Side-chain substitutions in a minibinder against adenosylcobinamide kinase

The starting design was a helical minibinder of 90 residues, set against adenosylcobinamide kinase. All structures and binding outcomes described here came from computation rather than measurement.

Target sequence: MTVYKPTRVDTRPVRAIVLGGARSGKSTWAESRVSTFPEVTYVATSARNPDDPEWEERIRIHQARRPASWTTEETLDIAGVLLDRKDSPVLVDCLGVWITRILDETGAWTGEDGWQDAVRSRVDELVDAVHRTTRELVLVSNEVGMGVVPETPAGRIFRDELGRLNAAVAAACDEVWVCVAGIPKRWA

Starting design: SNAVDSEEAEELLKLVRSMNEEELFKFAAEIARSEEKYEEFISVLEKMVKSKYGSKELEYLVEMLKYYKEQLDPPLFAEYIYMFMKAYLR

Computed backbone of the complex, before any changes:
Amino acid sequence: MTVYKPTRVDTRPVRAIVLGGARSGKSTWAESRVSTFPEVTYVATSARNPDDPEWEERIRIHQARRPASWTTEETLDIAGVLLDRKDSPVLVDCLGVWITRILDETGAWTGEDGWQDAVRSRVDELVDAVHRTTRELVLVSNEVGMGVVPETPAGRIFRDELGRLNAAVAAACDEVWVCVAGIPKRWA
Amino acid sequence: SNAVDSEEAEELLKLVRSMNEEELFKFAAEIARSEEKYEEFISVLEKMVKSKYGSKELEYLVEMLKYYKEQLDPPLFAEYIYMFMKAYLR
Repeated sequence: MTVYKPTRVDTRPVRAIVLGGARSGKSTWAESRVSTFPEVTYVATSARNPDDPEWEERIRIHQARRPASWTTEETLDIAGVLLDRKDSPVLVDCLGVWITRILDETGAWTGEDGWQDAVRSRVDELVDAVHRTTRELVLVSNEVGMGVVPETPAGRIFRDELGRLNAAVAAACDEVWVCVAGIPKRWA
Repeated sequence: SNAVDSEEAEELLKLVRSMNEEELFKFAAEIARSEEKYEEFISVLEKMVKSKYGSKELEYLVEMLKYYKEQLDPPLFAEYIYMFMKAYLR
């Protein structure tokens, strides 16, 4: 019989991705997963305009809902956070917003020349950081299925690039989880 | 054209086209976070589908918005709406 003794805390950190739909419980699961640590670095990818007081206040309200011991990094440079010299766990919420921000920055929605290579470079950088990080890691992402209605070019880019990102990051993680209706299940 | 002209569709198009990217995202975020604003937005788009601005493509886009309304949490849905407006209403 295979002996089940979780010794990962003793030998090396675990890198996990959790996938789910809207209101699936994926963020709650991720927060619960890291809640046993005294400090957590939370990477917030939702900020778009730090010079806008209304948006800054909205970001502040989101931050206030988290434990005071957590440090918030408002950045698209997830790779830099993963590879810094800190020991605390990292919680990234979410990769869906991250990829859409990267797609927008590269001009993907309007078909600017070179957007595909620029996106691949950013994704490769992130995946390399996930492989290399020595920090405990939980990444939250949205599962998007195959639509039953034909998609337009921009909609297809959204679905395909998010799906490709989820697959690439999952392949670099130690654990892959799926949340459906508030019930987490480990897939790998 | 056998489509009904819609003042609301024309007003939405003019509004979106006048916005810079910061304003456009704020507009998308309001739609993503408010059921009332979401329903109003969808209602105008459905009228747009039936107007001279309509197309089979726009009809599919509206169905995809409804699908993702249920599949994406508001922060990500806001990004999707923003992409939709930037790619198809500008």

Binder helix 2 laid Phe25, Ala29 and Arg33 against target Trp55, while helix 4 ran along the target loop from Val144 to Thr152. Just beyond it, binder Asp73 formed a salt bridge with target Lys26. On binder helix 5, Leu76, Tyr80 and Met83 covered a largely nonpolar patch that included target Val97, Trp109 and Phe158, with binder Glu79 and Lys86 forming salt bridges nearby.

1. Ala29 to Leu with Leu76 to Ile had a strongly negative predicted effect relative to the start. Binder Leu29 still met target Trp55, and binder Ile76 kept target Gly96, Val97, Asn142 and Phe158 while adding Cys94. These contacts did not explain the drop, though extra bulk at 29 or branching near the backbone at 76 may have fitted poorly.

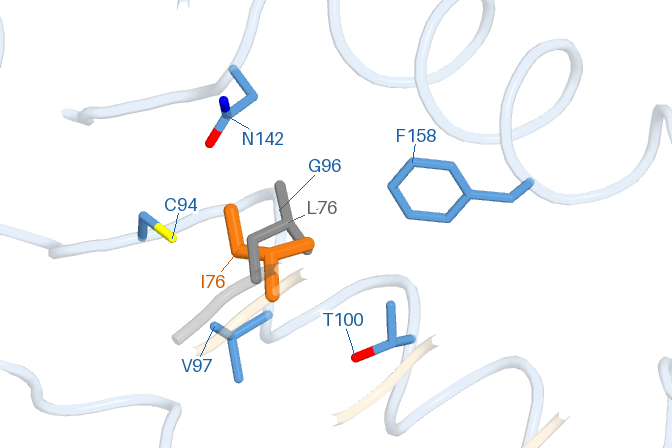
Binder Leu76 to Ile near target Gly96, Val97, Asn142 and Phe158, with the old side chain gray, the new one orange and target residues blue. Dashes in these pictures mark polar contacts in a single prediction; the text goes by what most predictions agree on, which may be fewer bonds.

2. For Lys26 to Arg with Tyr68 to Phe, the predicted effect was strongly negative. Binder Arg26 preserved the salt bridge to target Asp52. On helix 4, binder Phe68 stayed against target Phe158 but lost Val144 and, lacking a hydroxyl, the hydrogen bond to Glu151. Binder Tyr80 and Tyr88 also lost interactions, so the cost may have spread into helix 5.

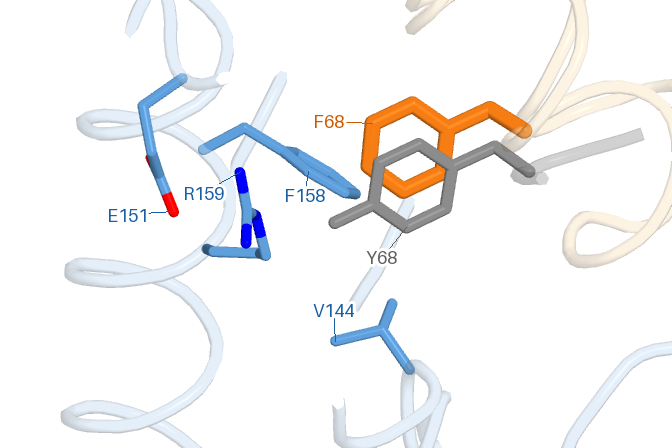
Binder Tyr68 to Phe beside target Val144, Glu151 and Phe158.

3. Pro75 to Phe and Tyr88 to Met, both on helix 5, gave a large negative predicted effect. Binder Phe75 reached target Trp55, Arg58, Ile59 and His62, where proline had only grazed Val97. Binder Met88, however, gave up tyrosine's packing and hydrogen bonds with target Thr152 and Ala154. That loss may have outweighed the new contacts, or proline may have helped shape the helix's start.

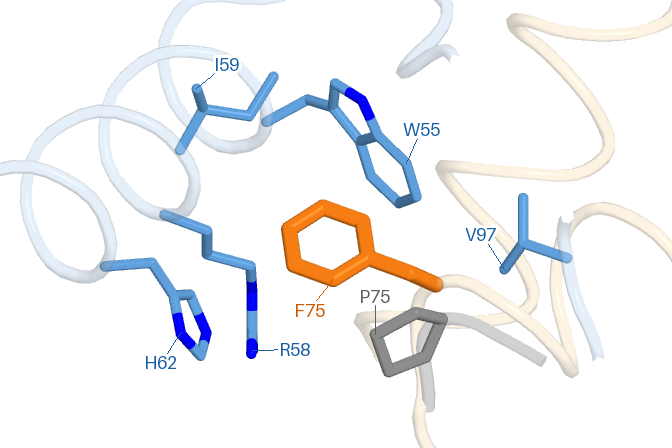
Binder Pro75 to Phe among target Trp55, Arg58, Ile59 and His62.

4. The mutant carrying Glu22 to Tyr and Tyr68 to Trp had a sharply negative predicted effect. Binder Glu22 had rested against target Asn49, and binder Tyr68 against target Val144 and Phe158. The mutant could not be placed reliably, leaving its contacts unknown. Either larger ring could have crowded the interface.

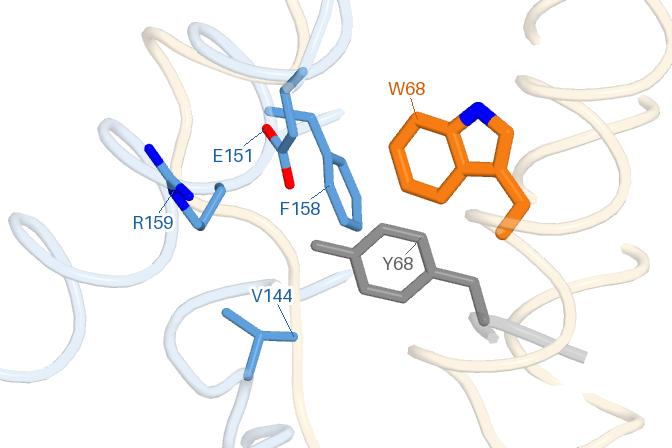
Binder Tyr68 to Trp, overlaid on the earlier pose, with target Val144, Glu151 and Phe158.

5. With Glu21 to Leu and Glu79 to Ile, the predicted effect was strongly negative. Binder Glu21 had sat near the like charge of target Asp104, while binder Glu79 had paired with target Arg48 and touched Thr100 and Arg101. No dependable binding arrangement emerged. Putting a nonpolar group beside those arginines plausibly cost more than relieving the repulsion gained.

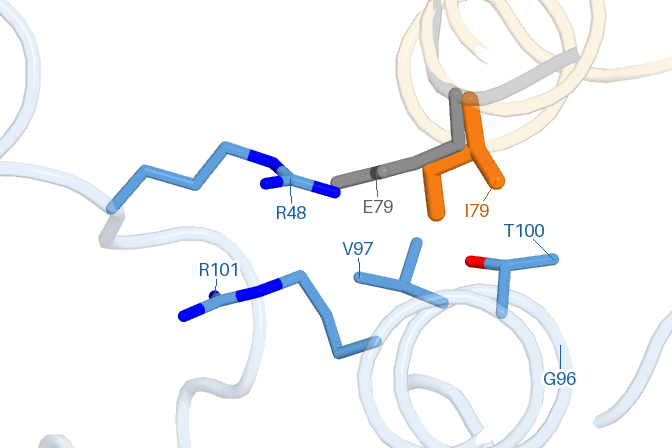
Binder Glu79 to Ile, overlaid on the earlier pose, with target Arg48, Thr100 and Arg101.

6. Lys26 to Arg with Met83 to Phe produced a large negative predicted effect. Binder Arg26 retained the salt bridge to target Asp52, and binder Phe83 still met target Trp109 and Ala154, so the local contacts offered little explanation. Elsewhere, binder Tyr68 lost target Val144 and Glu151, perhaps because a rigid ring replacing flexible methionine shifted the fit.

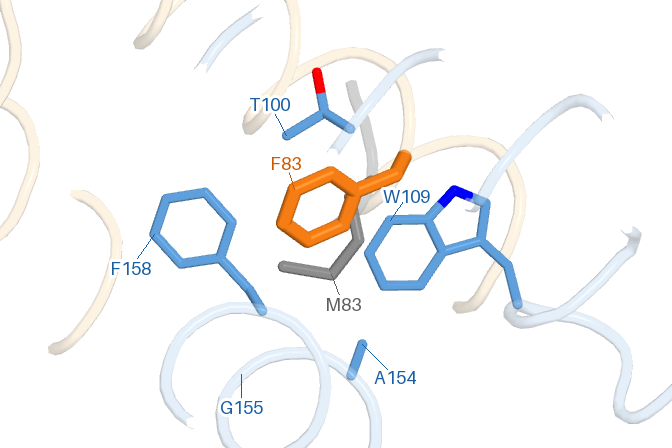
Binder Met83 to Phe beside target Trp109, Ala154 and Phe158.

7. When Arg33 to Glu accompanied Met83 to Trp, the predicted effect was strongly negative. Binder Arg33 had lain on target Trp55 near Arg58, where an acid could in principle remove repulsion, but the mutant's placement was too uncertain to tell. As with phenylalanine, an aromatic group at binder position 83 may have been too bulky beside target Trp109 and Ala154.

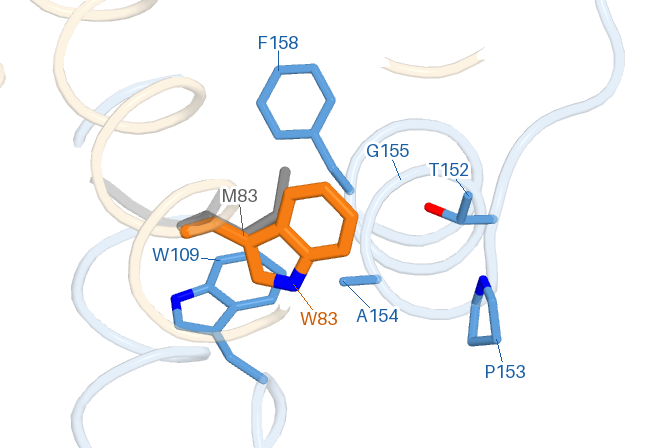
Binder Met83 to Trp, overlaid on the earlier pose, with target Trp109, Ala154 and Phe158.

8. The predicted effect of Tyr60 to Phe with Tyr88 to Gln was heavily negative. Binder Phe60 kept target Val149 and added Pro150 and Glu151. Binder Gln88 merely brushed target Ala154, without tyrosine's hydrogen bonds or its packing against Thr152. Together with mutant 3, this suggested that Tyr88 mattered, although neither mutant isolated it.

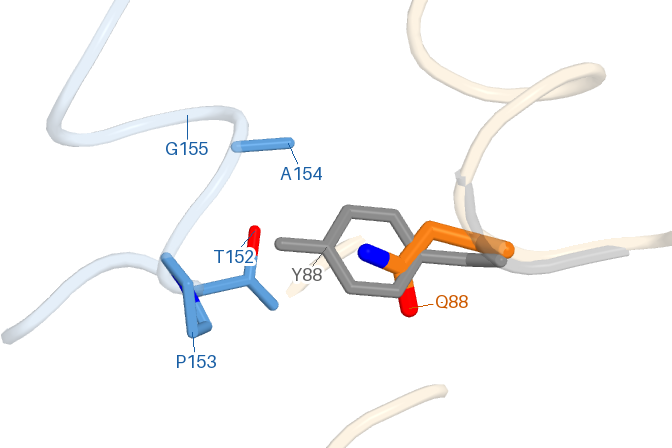
Binder Tyr88 to Gln near target Thr152, Pro153, Ala154 and Gly155.

9. Ala29 to Ser with Glu30 to Arg had a positive predicted effect, and this mutant replaced the start as the running best. Binder Ser29 touched target Trp55 more lightly than alanine had. Binder Arg30 just reached target Asp52, whereas glutamate had lacked a steady partner. The charge reversal may have suited that acidic loop, though such faint contacts left the cause uncertain. The gain came despite binder Tyr68 losing its hydrogen bond to target Glu151.

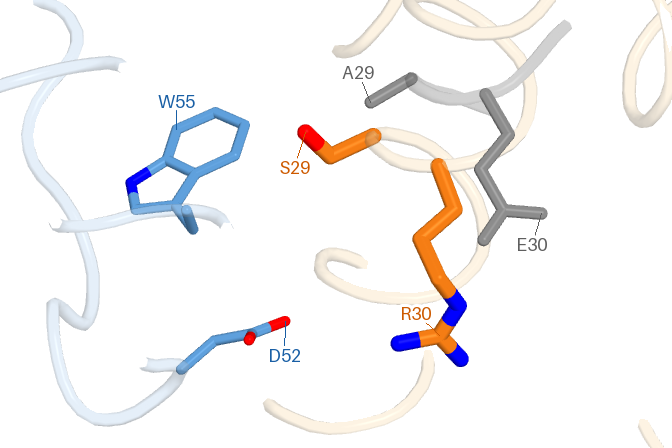
Binder Ala29 to Ser and Glu30 to Arg beside target Asp52 and Trp55.

10. Arg33 to Ser with Tyr60 to Asp was about neutral in predicted effect and was not kept. Binder position 33 traded packing against target Trp55 for a hydrogen bond to Arg58. Binder Tyr60 had lain against target Pro150 and Glu151 in the running best, and aspartate kept only Pro150. Either both sites were tolerant or the changes offset each other.

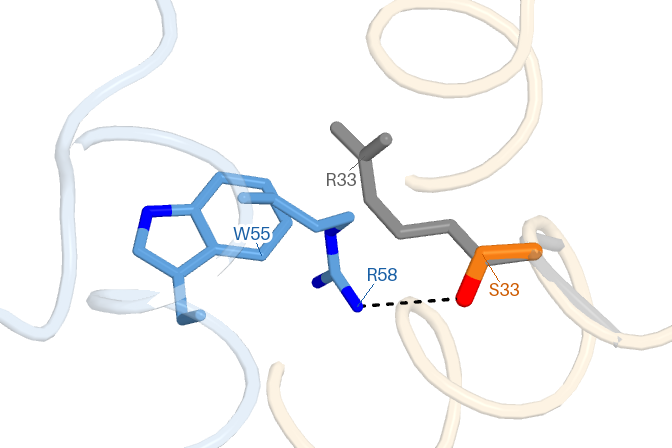
Binder Arg33 to Ser beside target Trp55 and Arg58.

11. For Arg33 to Ala with Glu79 to Ala, the predicted effect was negative. Binder Ala33 still met target Trp55, added Glu54 and made a backbone hydrogen bond with Arg58. Binder Ala79 kept target Thr100 but lost Arg101 and the salt bridge to Arg48. The missing carboxylate seemed the likelier cause, consistent with mutant 5.

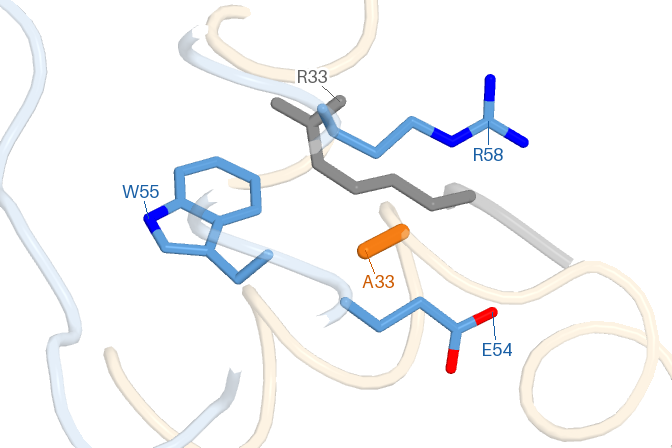
Binder Arg33 to Ala near target Glu54, Trp55 and Arg58.

12. Combining Glu70 to Leu with Tyr80 to Phe gave a negative predicted effect. In the running best, Glu70 on binder helix 4 had formed a salt bridge with target Arg23, which leucine only skimmed. Binder Phe80 preserved the contact with target Phe158. The lost charge pair was the more visible cost, although the tyrosine hydroxyl could also have mattered.

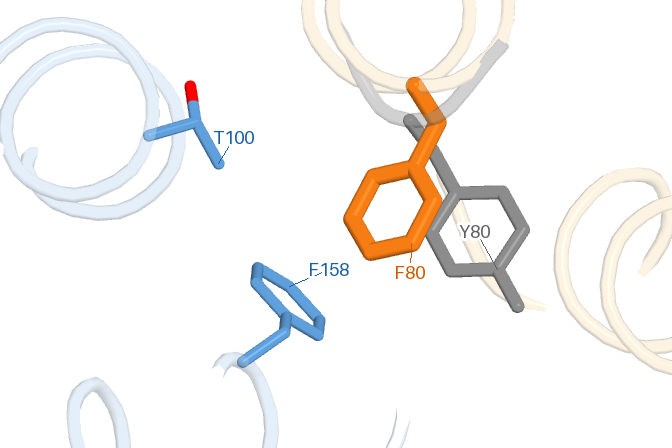
Binder Tyr80 to Phe beside target Thr100 and Phe158.

13. Lys26 to Arg with Leu76 to Tyr had a strongly negative predicted effect. Binder Lys26 had been only lightly engaged with target Asn49 and Asp52, whereas binder Leu76 had nestled among target Gly96, Val97, Asn142 and Phe158. The mutant yielded no trustworthy pose. Tyrosine was probably too long for a recess partly lined by target backbone.

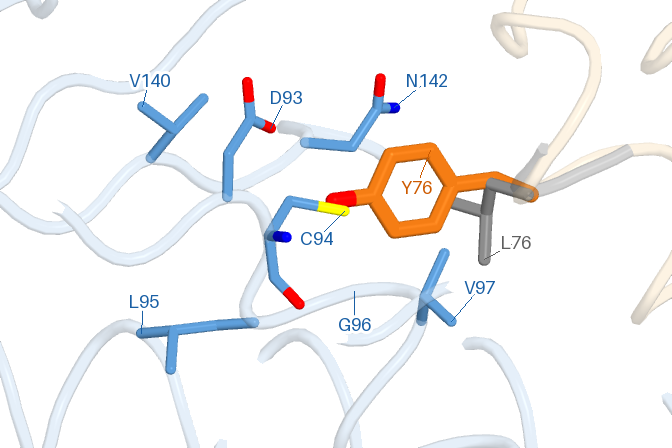
Binder Leu76 to Tyr, overlaid on the earlier pose, with target Cys94, Gly96, Val97 and Asn142.

14. With Lys26 to Trp and Leu76 to Gln, the predicted effect was steeply negative. The complex could not be modelled with confidence. Glutamine would have brought a polar amide into leucine's place beside target Val97 and Phe158, where shedding water could be costly. Tryptophan also removed a positive charge near target Asp52, so either substitution could have contributed.

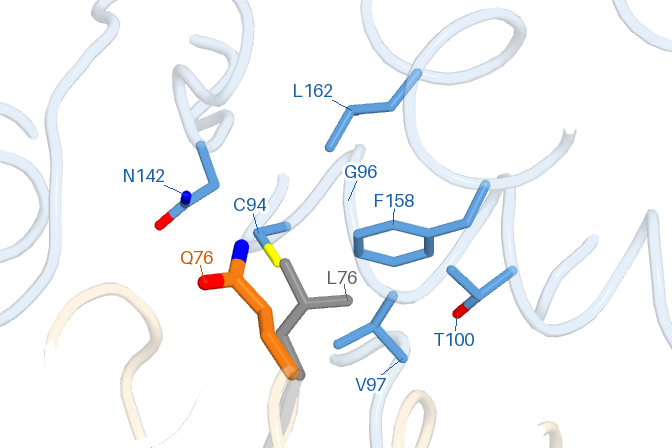
Binder Leu76 to Gln, overlaid on the earlier pose, with target Val97, Asn142 and Phe158.

15. The predicted effect of Glu21 to Arg with Met64 to Ser was positive, and both joined the running best. Binder Arg21 turned a repulsion with target Asp104 into a salt bridge, a plausible source of the gain despite the nearby positive charge of target Arg101. Binder Ser64 gave up methionine's contact with target Val148 and only grazed Val149 and Pro150. Meanwhile, binder Glu79 switched its salt bridge from target Arg48 to Arg101.

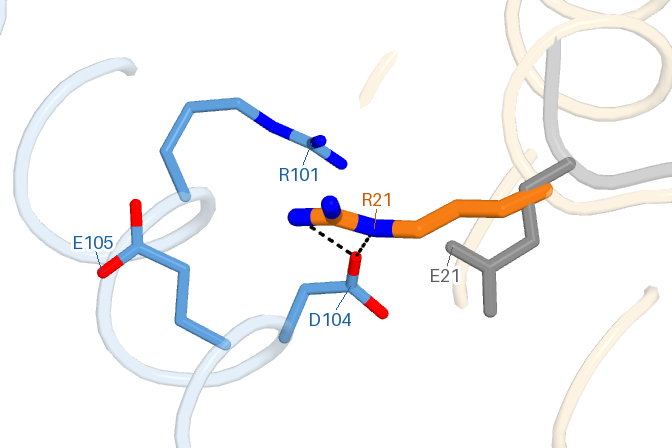
Binder Glu21 to Arg near target Arg101, Asp104 and Glu105.

16. Leu61 to Ala with Tyr82 to Val brought a positive predicted effect, and both were carried forward. Binder Ala61 largely withdrew from target Thr152, and binder Val82 lost tyrosine's hydrogen bond and most of its contact with target Asp104. Those losses did not explain the gain. Smaller side chains may have let the binder settle differently, since its Ser29 gained a hydrogen bond to target Asn49 and its Arg33 a salt bridge to target Asp52.

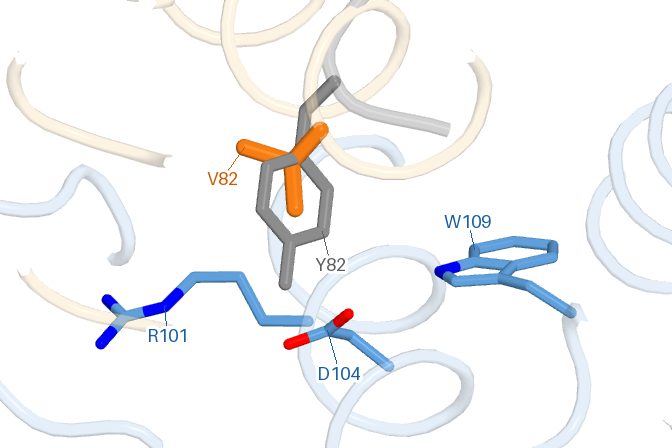
Binder Tyr82 to Val beside target Arg101, Asp104 and Trp109.

17. Tyr67 to Phe with Tyr68 to Gln left the prediction essentially unchanged, and the running best stood. Binder Phe67 kept target Gly147 and Val149, while binder Gln68 lost target Val144 and scarcely reached Phe158. A ring at 68 thus appeared dispensable in this setting, a caution against blaming mutants 2 and 4 on that position alone.

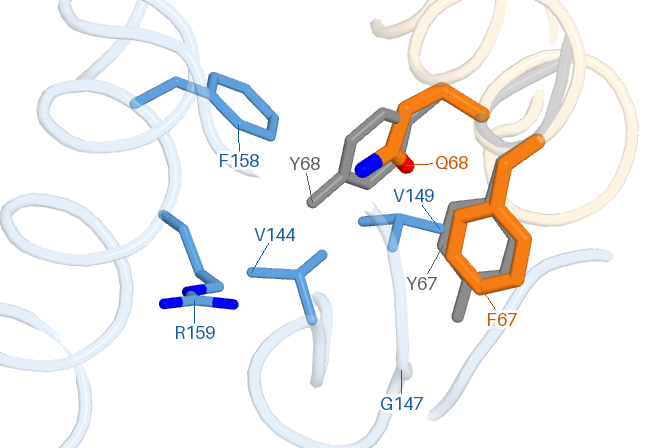
Binder Tyr67 to Phe and Tyr68 to Gln near target Val144, Gly147, Val149 and Phe158.

The best design overall was mutant 16, which carried Glu21 to Arg, Ala29 to Ser, Glu30 to Arg, Leu61 to Ala, Met64 to Ser and Tyr82 to Val. Their combined predicted effect relative to the start was strongly positive, and the interface was modelled with confidence.

Final design: SNAVDSEEAEELLKLVRSMNREELFKFASRIARSEEKYEEFISVLEKMVKSKYGSKELEYAVESLKYYKEQLDPPLFAEYIVMFMKAYLR

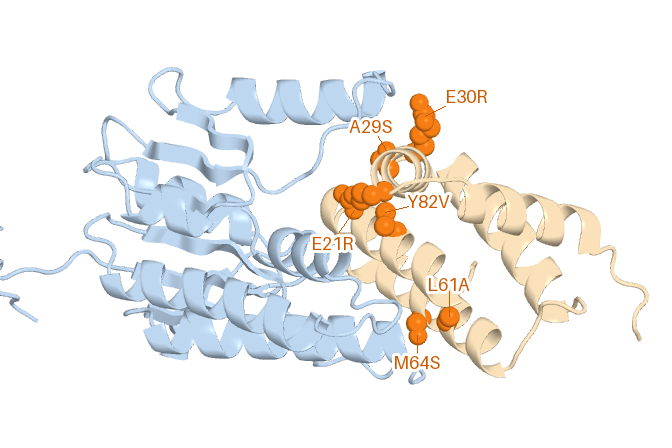
The final complex, with the target pale blue, the binder pale orange and the side chains that differ from the start as orange spheres.

Because substitutions came in pairs, the preferences of single positions remained inferences. On binder helix 5, the predictions favored Leu76 against target Val97 and Phe158, flexible Met83 against target Trp109 and Ala154, and Tyr88 for both packing and hydrogen bonding around target Thr152. Every mutant that replaced one of these three fared far worse. Binder Phe25 on target Trp55 and binder Tyr80 on target Phe158 supplied further aromatic packing.

Around that core, the predictions favored complementary charge: binder Arg21 and Lys86 beside target Asp104, and binder Lys26, Arg30 and Arg33 facing the acidic stretch of target Asp51, Asp52 and Glu54, although position 33 also tolerated serine in one pairing. They favored keeping acids at binder positions 70 and 79 near target arginines, and accommodated small side chains at 29, 61, 64 and 82. The changes to avoid, by these predictions, were a reshaped, larger or polar side chain at binder position 76, an aromatic ring at 83, loss of the tyrosine at 88, and removal of those two acids.